Biochemist: The target is a HAMP domain-containing sensor histidine kinase from Bacillota, possibly just one domain of it, and the binder is a nanobody.

Target sequence: RIADTILNALSSIHLKAEEKNISIELDIDEKLEIYHDKKWTTEAFFNIIENAVKYTDKGGHINISMAKMDFFTRITISDNGKGINENEINYIFKRFYRSPEVNAIEGVGIGLYLVREIINKQGGYIKVESQRDIGTKFNIYLKN

Starting binder: EVQLVESGGGLVQAGGSLRLSCVASGITFKTYIMAWYRQPPGNERDWVATIYKSRIITADSVKGRFTVSRDNAKNTLYLQMNSLEPEDTATYYCWDTENQIWGQGTLVTVSS

The two are predicted to dock like this:
């Protein structure tokens, strides 16, 4: 069940979101079953959600939703945070990439690279939509 | 206005059982993500369990001993704690992710 994988990723983020007074809303089909690697898909969702918390200002909002389609299920993780500069969007999935604005934050820039690798290996794909100062939306497509 | 009130804590001997309740009030119970956390004395809050609609996940440290349930007619979330150990001593909190609301907590003390 994909809902359990999403909930496991959220379980370690709740406190960080509370510390920044960030609300998280979940609107997914809790009964939907999708063949996936539970451990690695949890890690992929965690990395996306953790980034959403990092880049969303105090008092912000994160939404996680789902849409079942003919051949894919789309999971959307969106925030109303800082957004990604247009000139950086093509680089965020590259190994070792970090946004200049968050270079003081720990890590070696592997998170989003790993996310794309995990999703691609399962026959899915990921798309990003973002606008500076409006927010970021990650659409994760997993095969039905 | 949404409020969460925990109850059911107390002193229990190791091996015993307690059932905690978390009553939601204020508005229609709209939140599908509720969680139980606990804060041992002098330590950080630890995640215990999460419920979303019909899905329940629990921390490995309490798996098989703690059970979560919900009564939607009463707007109440339950935590059934069995086979309690002294390490389970903590203040237990319920939490509403969407409204960012904690309850005030209920103390559980497990003696040897």

Where do they meet?

Structural biologist: Along a target helix running from about Asp4 to Glu18, and the neighbouring strand and loops out to Glu30. Numbering is sequential along each chain, without an antibody scheme. All structures and outcomes here are computed from models, not measured. Each variant is compared with the template, the best design so far.

Biochemist: How does Glu98→Lys, in the binder's CDR3, affect complex formation?

Structural biologist: It is predicted to leave it about the same, so the template stays. Lysine replaces a like-charge pairing with target Glu25 by a salt bridge. However, binder Thr97 loses its hydrogen bond to target His14 as other contacts shift, which may offset the gain.

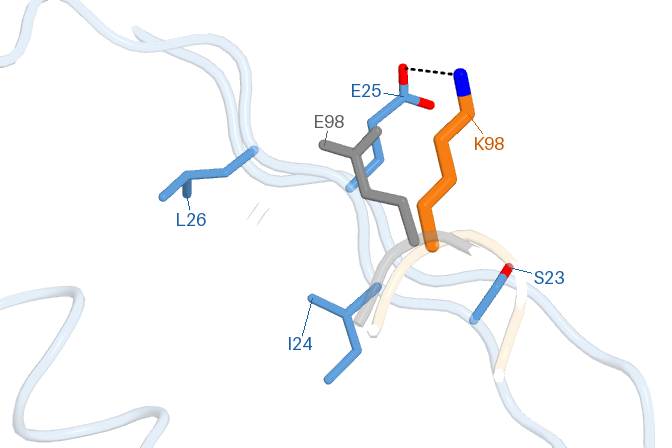
Glu98→Lys beside target Glu25, with the old side chain gray, the new one orange and target residues blue. The close-ups each come from a single predicted structure, whose polar contacts are dashed; some don't hold up in repeat predictions, and the text doesn't count them.

Biochemist: Do Tyr52→Trp and Arg55→Glu, in CDR2, improve affinity?

Structural biologist: No, predicted affinity drops sharply, and the model cannot place the binder reliably. Tyr52 lies against target Leu7, Leu26, Ile28 and Glu30, while Arg55 forms a salt bridge with target Asp4. Tryptophan may be too bulky, or glutamate repelled by the acidic neighbours; the pair doesn't tell us which.

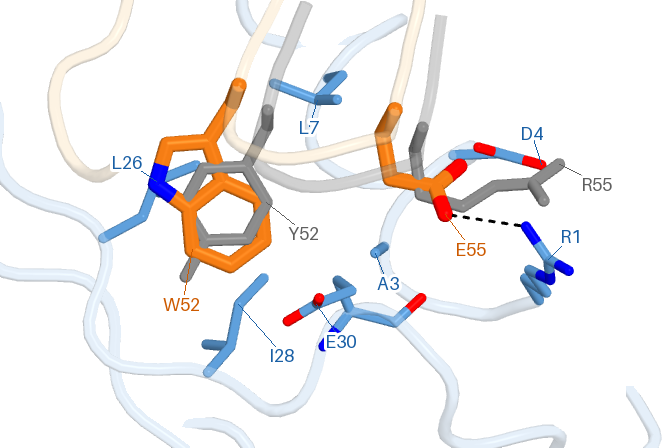
Tyr52→Trp and Arg55→Glu near target Asp4, Leu7, Leu26, Ile28 and Glu30.

Biochemist: Does Thr97→Asn, in CDR3, push affinity up or down?

Structural biologist: Up, in the prediction, and this becomes the template. Threonine touches target Ile24 and hydrogen-bonds to His14. Asparagine instead bonds to the Ile24 backbone, while binder Tyr37 and Trp95 take up bonds to His14. Its amide probably suits the strand's exposed backbone.

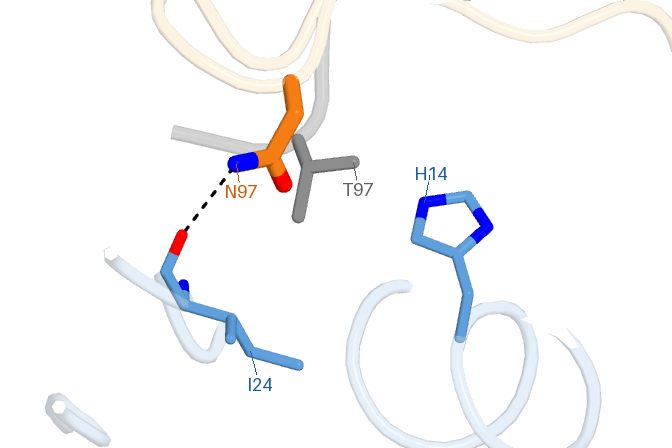
Thr97→Asn with target His14 and Ile24.

Biochemist: Does Tyr52→Asp, in CDR2, do anything to binding?

Structural biologist: Yes, it is predicted to weaken it greatly, leaving no dependable docking position. Tyrosine covers a greasy patch and hydrogen-bonds to the backbone of target Leu26 and Ile28. A short, charged aspartate presumably cannot fill that space, and it brings negative charge near target Glu30.

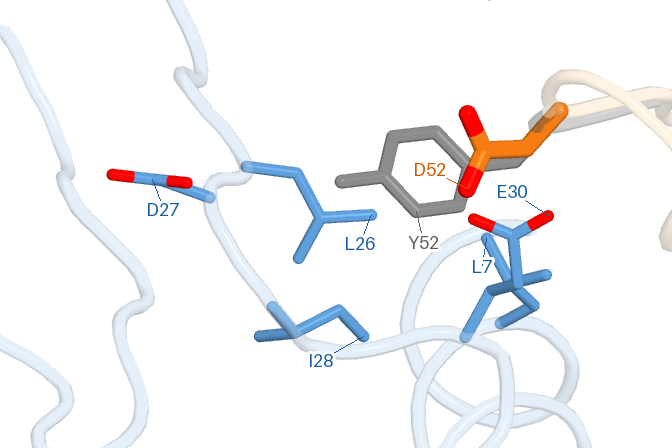
Tyr52→Asp, laid onto the earlier design's pose, with target Leu7, Leu26, Ile28 and Glu30.

Biochemist: What does Lys53→His, next door, mean for complex formation?

Structural biologist: It is predicted to be disfavoured. Histidine still touches target Glu30, but loses lysine's salt bridge to it and the hydrogen bond to the target's Ile28 backbone. A shorter, mostly neutral side chain seems a poor substitute.

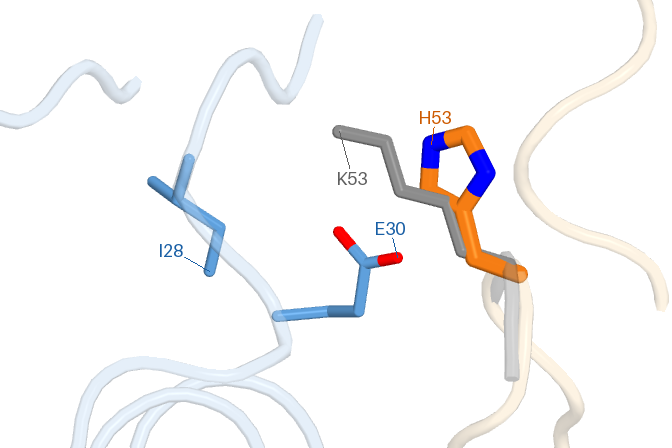
Lys53→His beside target Ile28 and Glu30.

Biochemist: Does Ile33→Tyr, in CDR1, improve affinity?

Structural biologist: Yes, predicted affinity improves, and the change enters the template. Isoleucine reaches only target Leu26. Tyrosine also meets Leu7, Leu10 and His14, taking over hydrogen bonding to His14 from binder Tyr37 and Trp95. It plausibly fills more of the space between helix and strand.

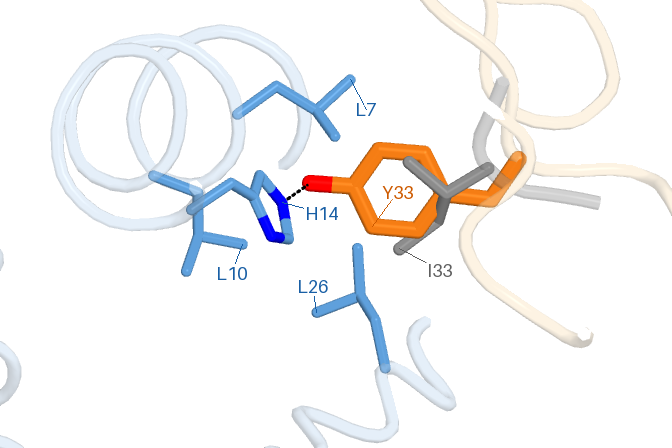
Ile33→Tyr among target Leu7, Leu10, His14 and Leu26.

Biochemist: Do Arg55→Ala and Ile56→Thr, in CDR2, move affinity up or down?

Structural biologist: Neither direction, the models suggest, so neither is kept. Alanine still touches target Glu30, giving up both the salt bridge to Asp4 and an unfavourable closeness to Arg1, effects that may cancel. Binder position 56 goes from no lasting contact to grazing target Arg1.

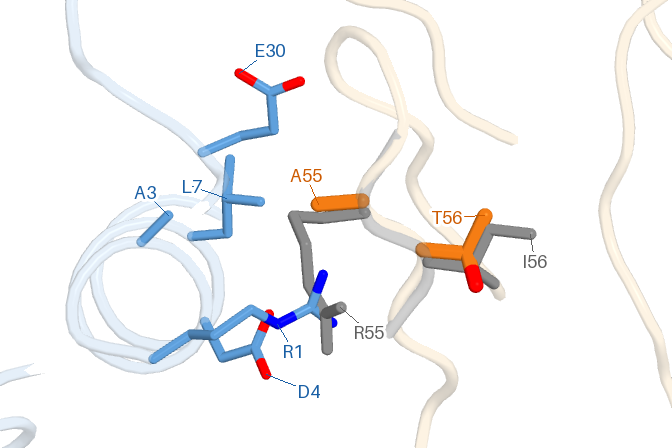
Arg55→Ala and Ile56→Thr near target Arg1, Asp4 and Glu30.

Biochemist: Does Tyr33→Ser, in CDR1, affect binding?

Structural biologist: Yes, predicted binding weakens. Serine holds none of tyrosine's contacts with the target leucines or His14. It has a hydroxyl too, but apparently lacks the reach and bulk.

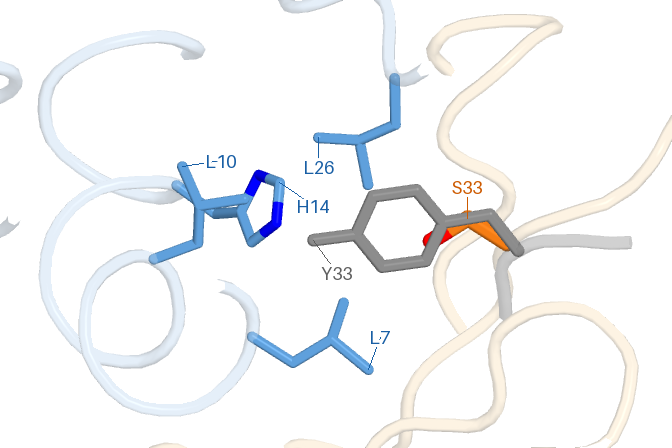
Tyr33→Ser with target Leu7, Leu10, His14 and Leu26.

Biochemist: How does complex formation respond to Lys53→Arg, in CDR2?

Structural biologist: It is predicted to be essentially unaffected, so lysine stays. Arginine preserves the bond to the target's Ile28 backbone and makes salt bridges with Asp27 and Glu30. Those bring no clear benefit, but either long, positive side chain seems acceptable.

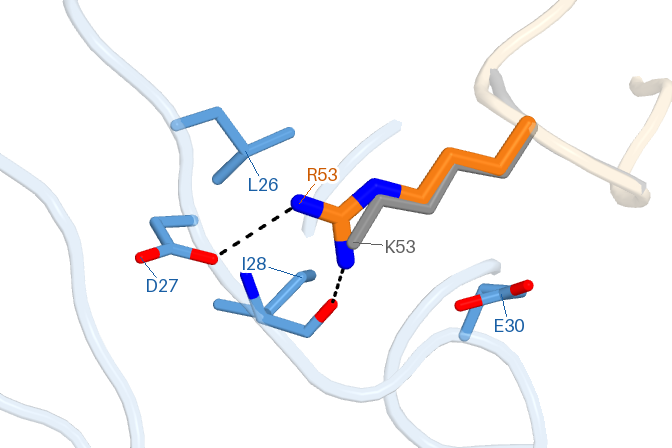
Lys53→Arg beside target Asp27, Ile28 and Glu30.

Biochemist: Does affinity improve with Tyr33→Asp in CDR1 and Tyr52→Arg in CDR2?

Structural biologist: No, it is expected to fall steeply, and no convincing complex emerges. Both rings lie against target Leu7 and Leu26. Burying charges there is probably costly, though I can't divide the blame between the changes.

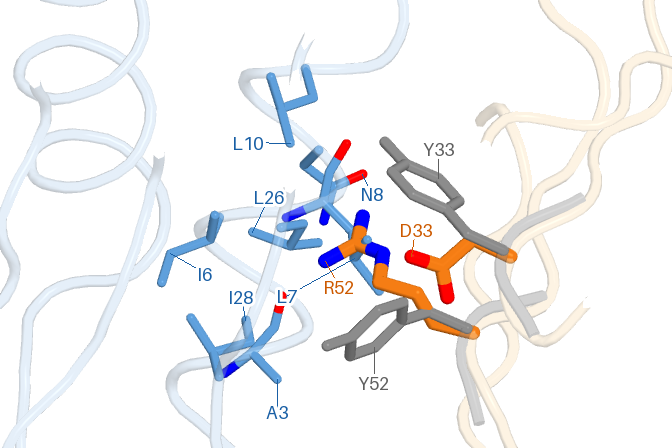
Tyr33→Asp and Tyr52→Arg, laid onto the earlier design's pose, near target Leu7, Leu10, Leu26 and Ile28.

Biochemist: Take Phe29→Ile, Ile57→Val and Gln100→Arg, one in each CDR. Up or down?

Structural biologist: Predicted affinity goes up, and all three join the template. Binder position 29 has no lasting target contact either way, and valine keeps isoleucine's contacts with target Asp4, Leu7 and Asn8. Where glutamine just touches target Ser23, arginine adds a salt bridge to Glu18 and a hydrogen bond to Asn21. That is a tempting explanation, but no variant isolates it, and binder Thr50 and Asn97 also gain bonds, to target Ser11 and His14.

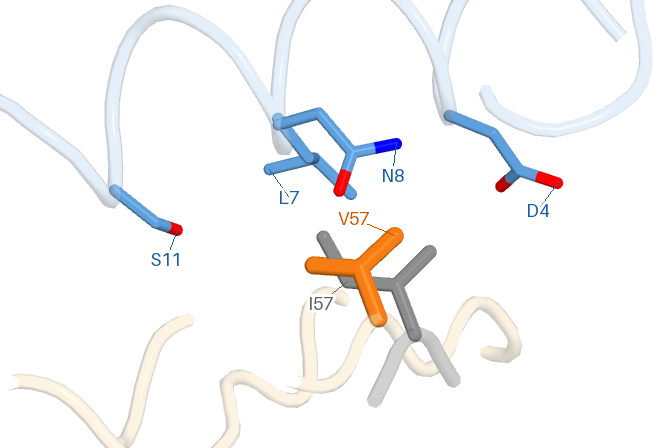
Ile57→Val with target Asp4, Leu7, Asn8 and Ser11.

Biochemist: Does Tyr33→Lys, in CDR1, do anything to binding?

Structural biologist: Yes, it weakens predicted binding a great deal. Lysine still touches target Leu26 and bonds to His14, trading Leu10 for Leu7, while binder Asn97 loses its His14 bond. Those shifts hardly explain so large a drop; I suspect the cost of a charge among leucines.

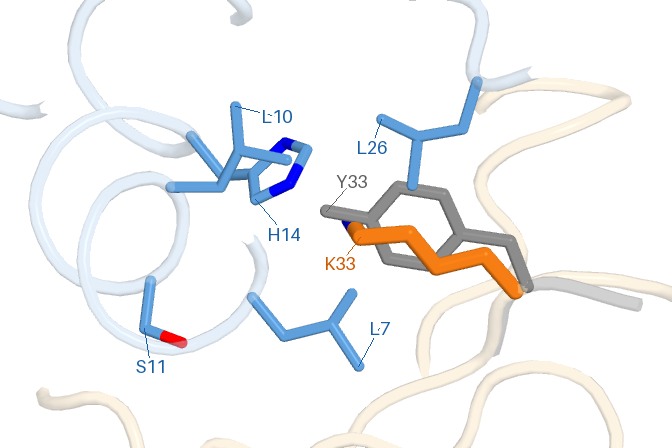
Tyr33→Lys among target Leu7, Leu10, His14 and Leu26.

Biochemist: What happens to complex formation with Tyr52→Phe in CDR2, plus Trp95→Gln and Asn97→Ile in CDR3?

Structural biologist: It is predicted to be disfavoured. Phenylalanine keeps the ring contacts but has no hydroxyl for the target backbone. Glutamine trades tryptophan's contact with target His14 and Glu18 for a hydrogen bond to Glu18. Isoleucine touches His14 but loses asparagine's bonds to it and the Ile24 backbone. Binder Tyr33 also lets go of His14. Any of these losses could contribute.

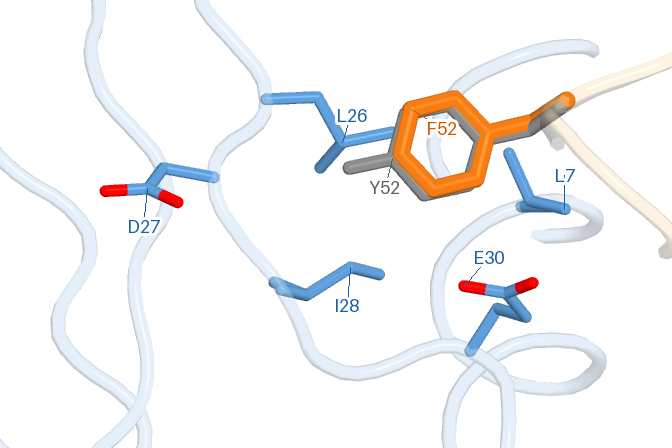
Tyr52→Phe with target Leu7, Leu26, Ile28 and Glu30.

Biochemist: Does Tyr33→Leu, in CDR1, improve affinity?

Structural biologist: No, predicted affinity is steady, and tyrosine stays. Leucine retains only the contact with target Leu26, while binder Tyr37 picks up the bond to His14. A sizeable uncharged side chain may suffice. Still, isoleucine touched that same leucine and fared worse than tyrosine in an earlier template, so contacts aren't the whole explanation.

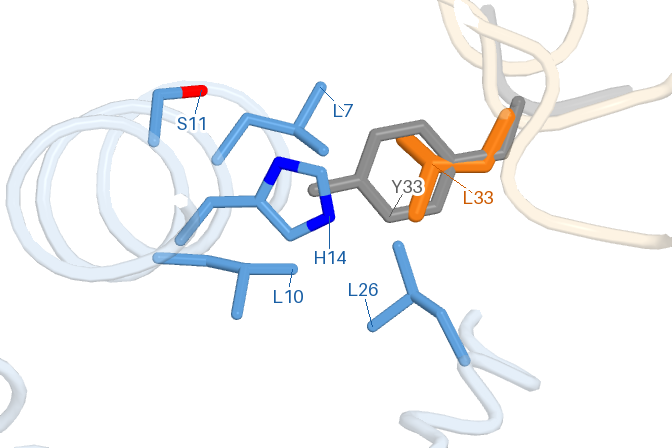
Tyr33→Leu with target Leu10, His14 and Leu26.

Biochemist: Which way does Val57→Tyr, in CDR2, push affinity?

Structural biologist: Far down, in the prediction. Tyrosine hydrogen-bonds to target Asn8 but loses valine's contacts with Asp4 and Leu7, and the binder's Thr50 and Asn97 lose their bonds to target Ser11 and His14. The ring may be too large to sit against the helix without disturbing its neighbours.

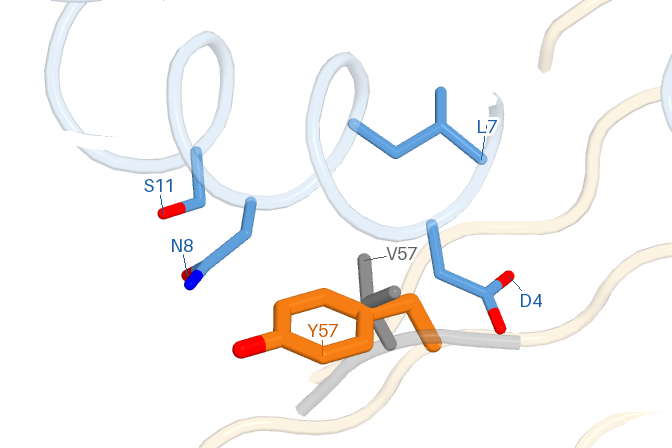
Val57→Tyr beside target Asp4, Leu7, Asn8 and Ser11.

Biochemist: Do Tyr52→Phe, Ser54→Tyr and Arg55→Lys, all in CDR2, affect binding?

Structural biologist: Yes, they are predicted to weaken it severely. Phenylalanine loses the bonds to the backbone of target Leu26 and Ile28, and binder Lys53 loses its Ile28 bond too. Position 54 only brushes target Glu30 either way, and Lys55 keeps the Asp4 salt bridge. Lost backbone bonding is a plausible cause, though Tyr52→Phe never appears alone.

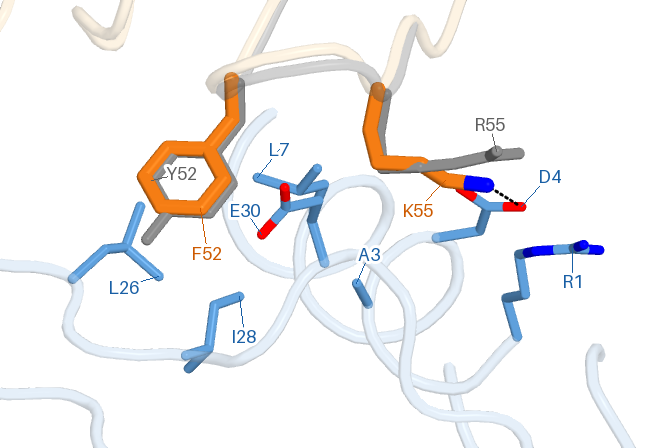
Tyr52→Phe and Arg55→Lys near target Asp4, Leu26, Ile28 and Glu30.

Biochemist: And complex formation with Tyr33→Thr, in CDR1?

Structural biologist: It is predicted to be disfavoured. Threonine loses target Leu10 and His14 and scarcely reaches Leu26. Binder Tyr37 and Trp95 bond to His14 instead, but Tyr52 and Asn97 each lose a bond. Like serine, threonine looks too small.

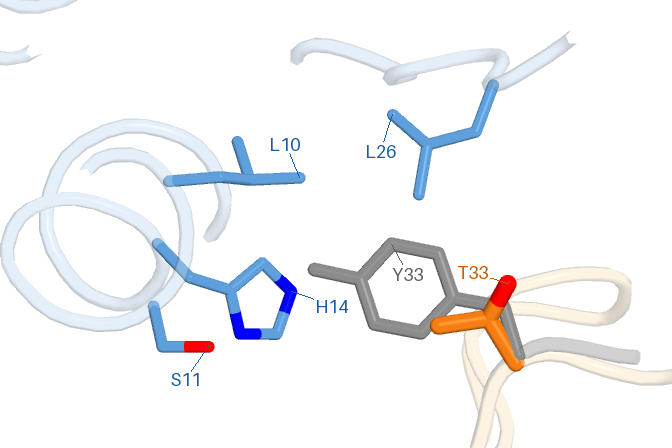
Tyr33→Thr with target Leu10, His14 and Leu26.

Biochemist: Do Thr31→Gly in CDR1 and Arg55→Ala in CDR2 improve affinity?

Structural biologist: Yes, predicted affinity improves, and both are kept. Binder position 31 makes no lasting contact before or after. Alanine again sheds the Asp4 salt bridge and the repulsion from target Arg1. At target Glu30, binder Ser54 gains a hydrogen bond while Lys53 loses its salt bridge. Since Arg55→Ala made no difference alongside Ile56→Thr, neither change can claim the credit, and the contacts leave the gain unexplained.

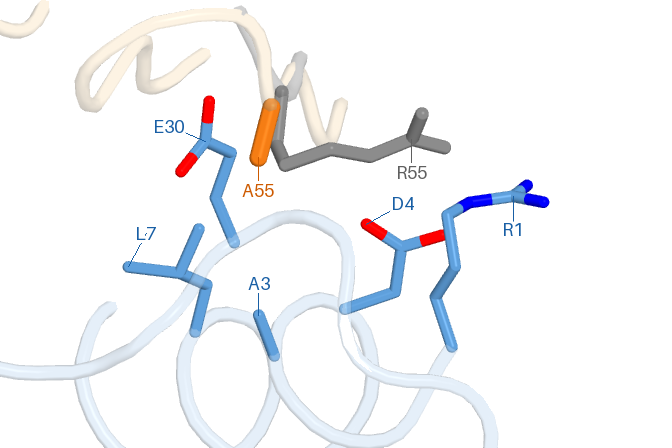
Arg55→Ala near target Arg1, Asp4 and Glu30.

Biochemist: Which design is best overall?

Structural biologist: That last variant, carrying Phe29→Ile, Thr31→Gly, Ile33→Tyr, Arg55→Ala, Ile57→Val, Thr97→Asn and Gln100→Arg. It is predicted to bind far better than the starting binder, with a confidently modelled interface.

Final binder: EVQLVESGGGLVQAGGSLRLSCVASGITIKGYYMAWYRQPPGNERDWVATIYKSAIVTADSVKGRFTVSRDNAKNTLYLQMNSLEPEDTATYYCWDNENRIWGQGTLVTVSS

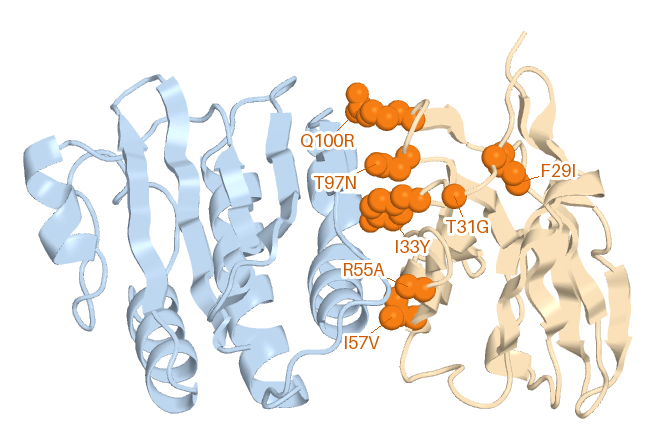
The final complex, with the target pale blue, the binder pale orange and side chains that differ from the start as orange spheres.

Biochemist: So what does this target want from a binder?

Structural biologist: The predictions favour large, uncharged side chains over its leucine patch: tyrosine at binder position 52, where it also bonds to the strand's backbone, and tyrosine or leucine at 33. They favour asparagine at 97 for the target's Ile24 backbone, lysine or arginine at 53 by target Ile28 and Glu30, and a compact aliphatic residue at 57 against the helix. Arg100 facing target Glu18 belongs to an improved combination, and position 55 can do without its salt bridge. Binder Tyr37, Trp47, Trp95 and Trp102 supply further contact along the helix.

The models argue against charges at 33 or 52, small polar residues at 33, histidine at 53 and a bulky ring at 57, and, less certainly, against removing the Tyr52 hydroxyl. An extra salt bridge alone, as at 53 or 98, need not improve predicted binding.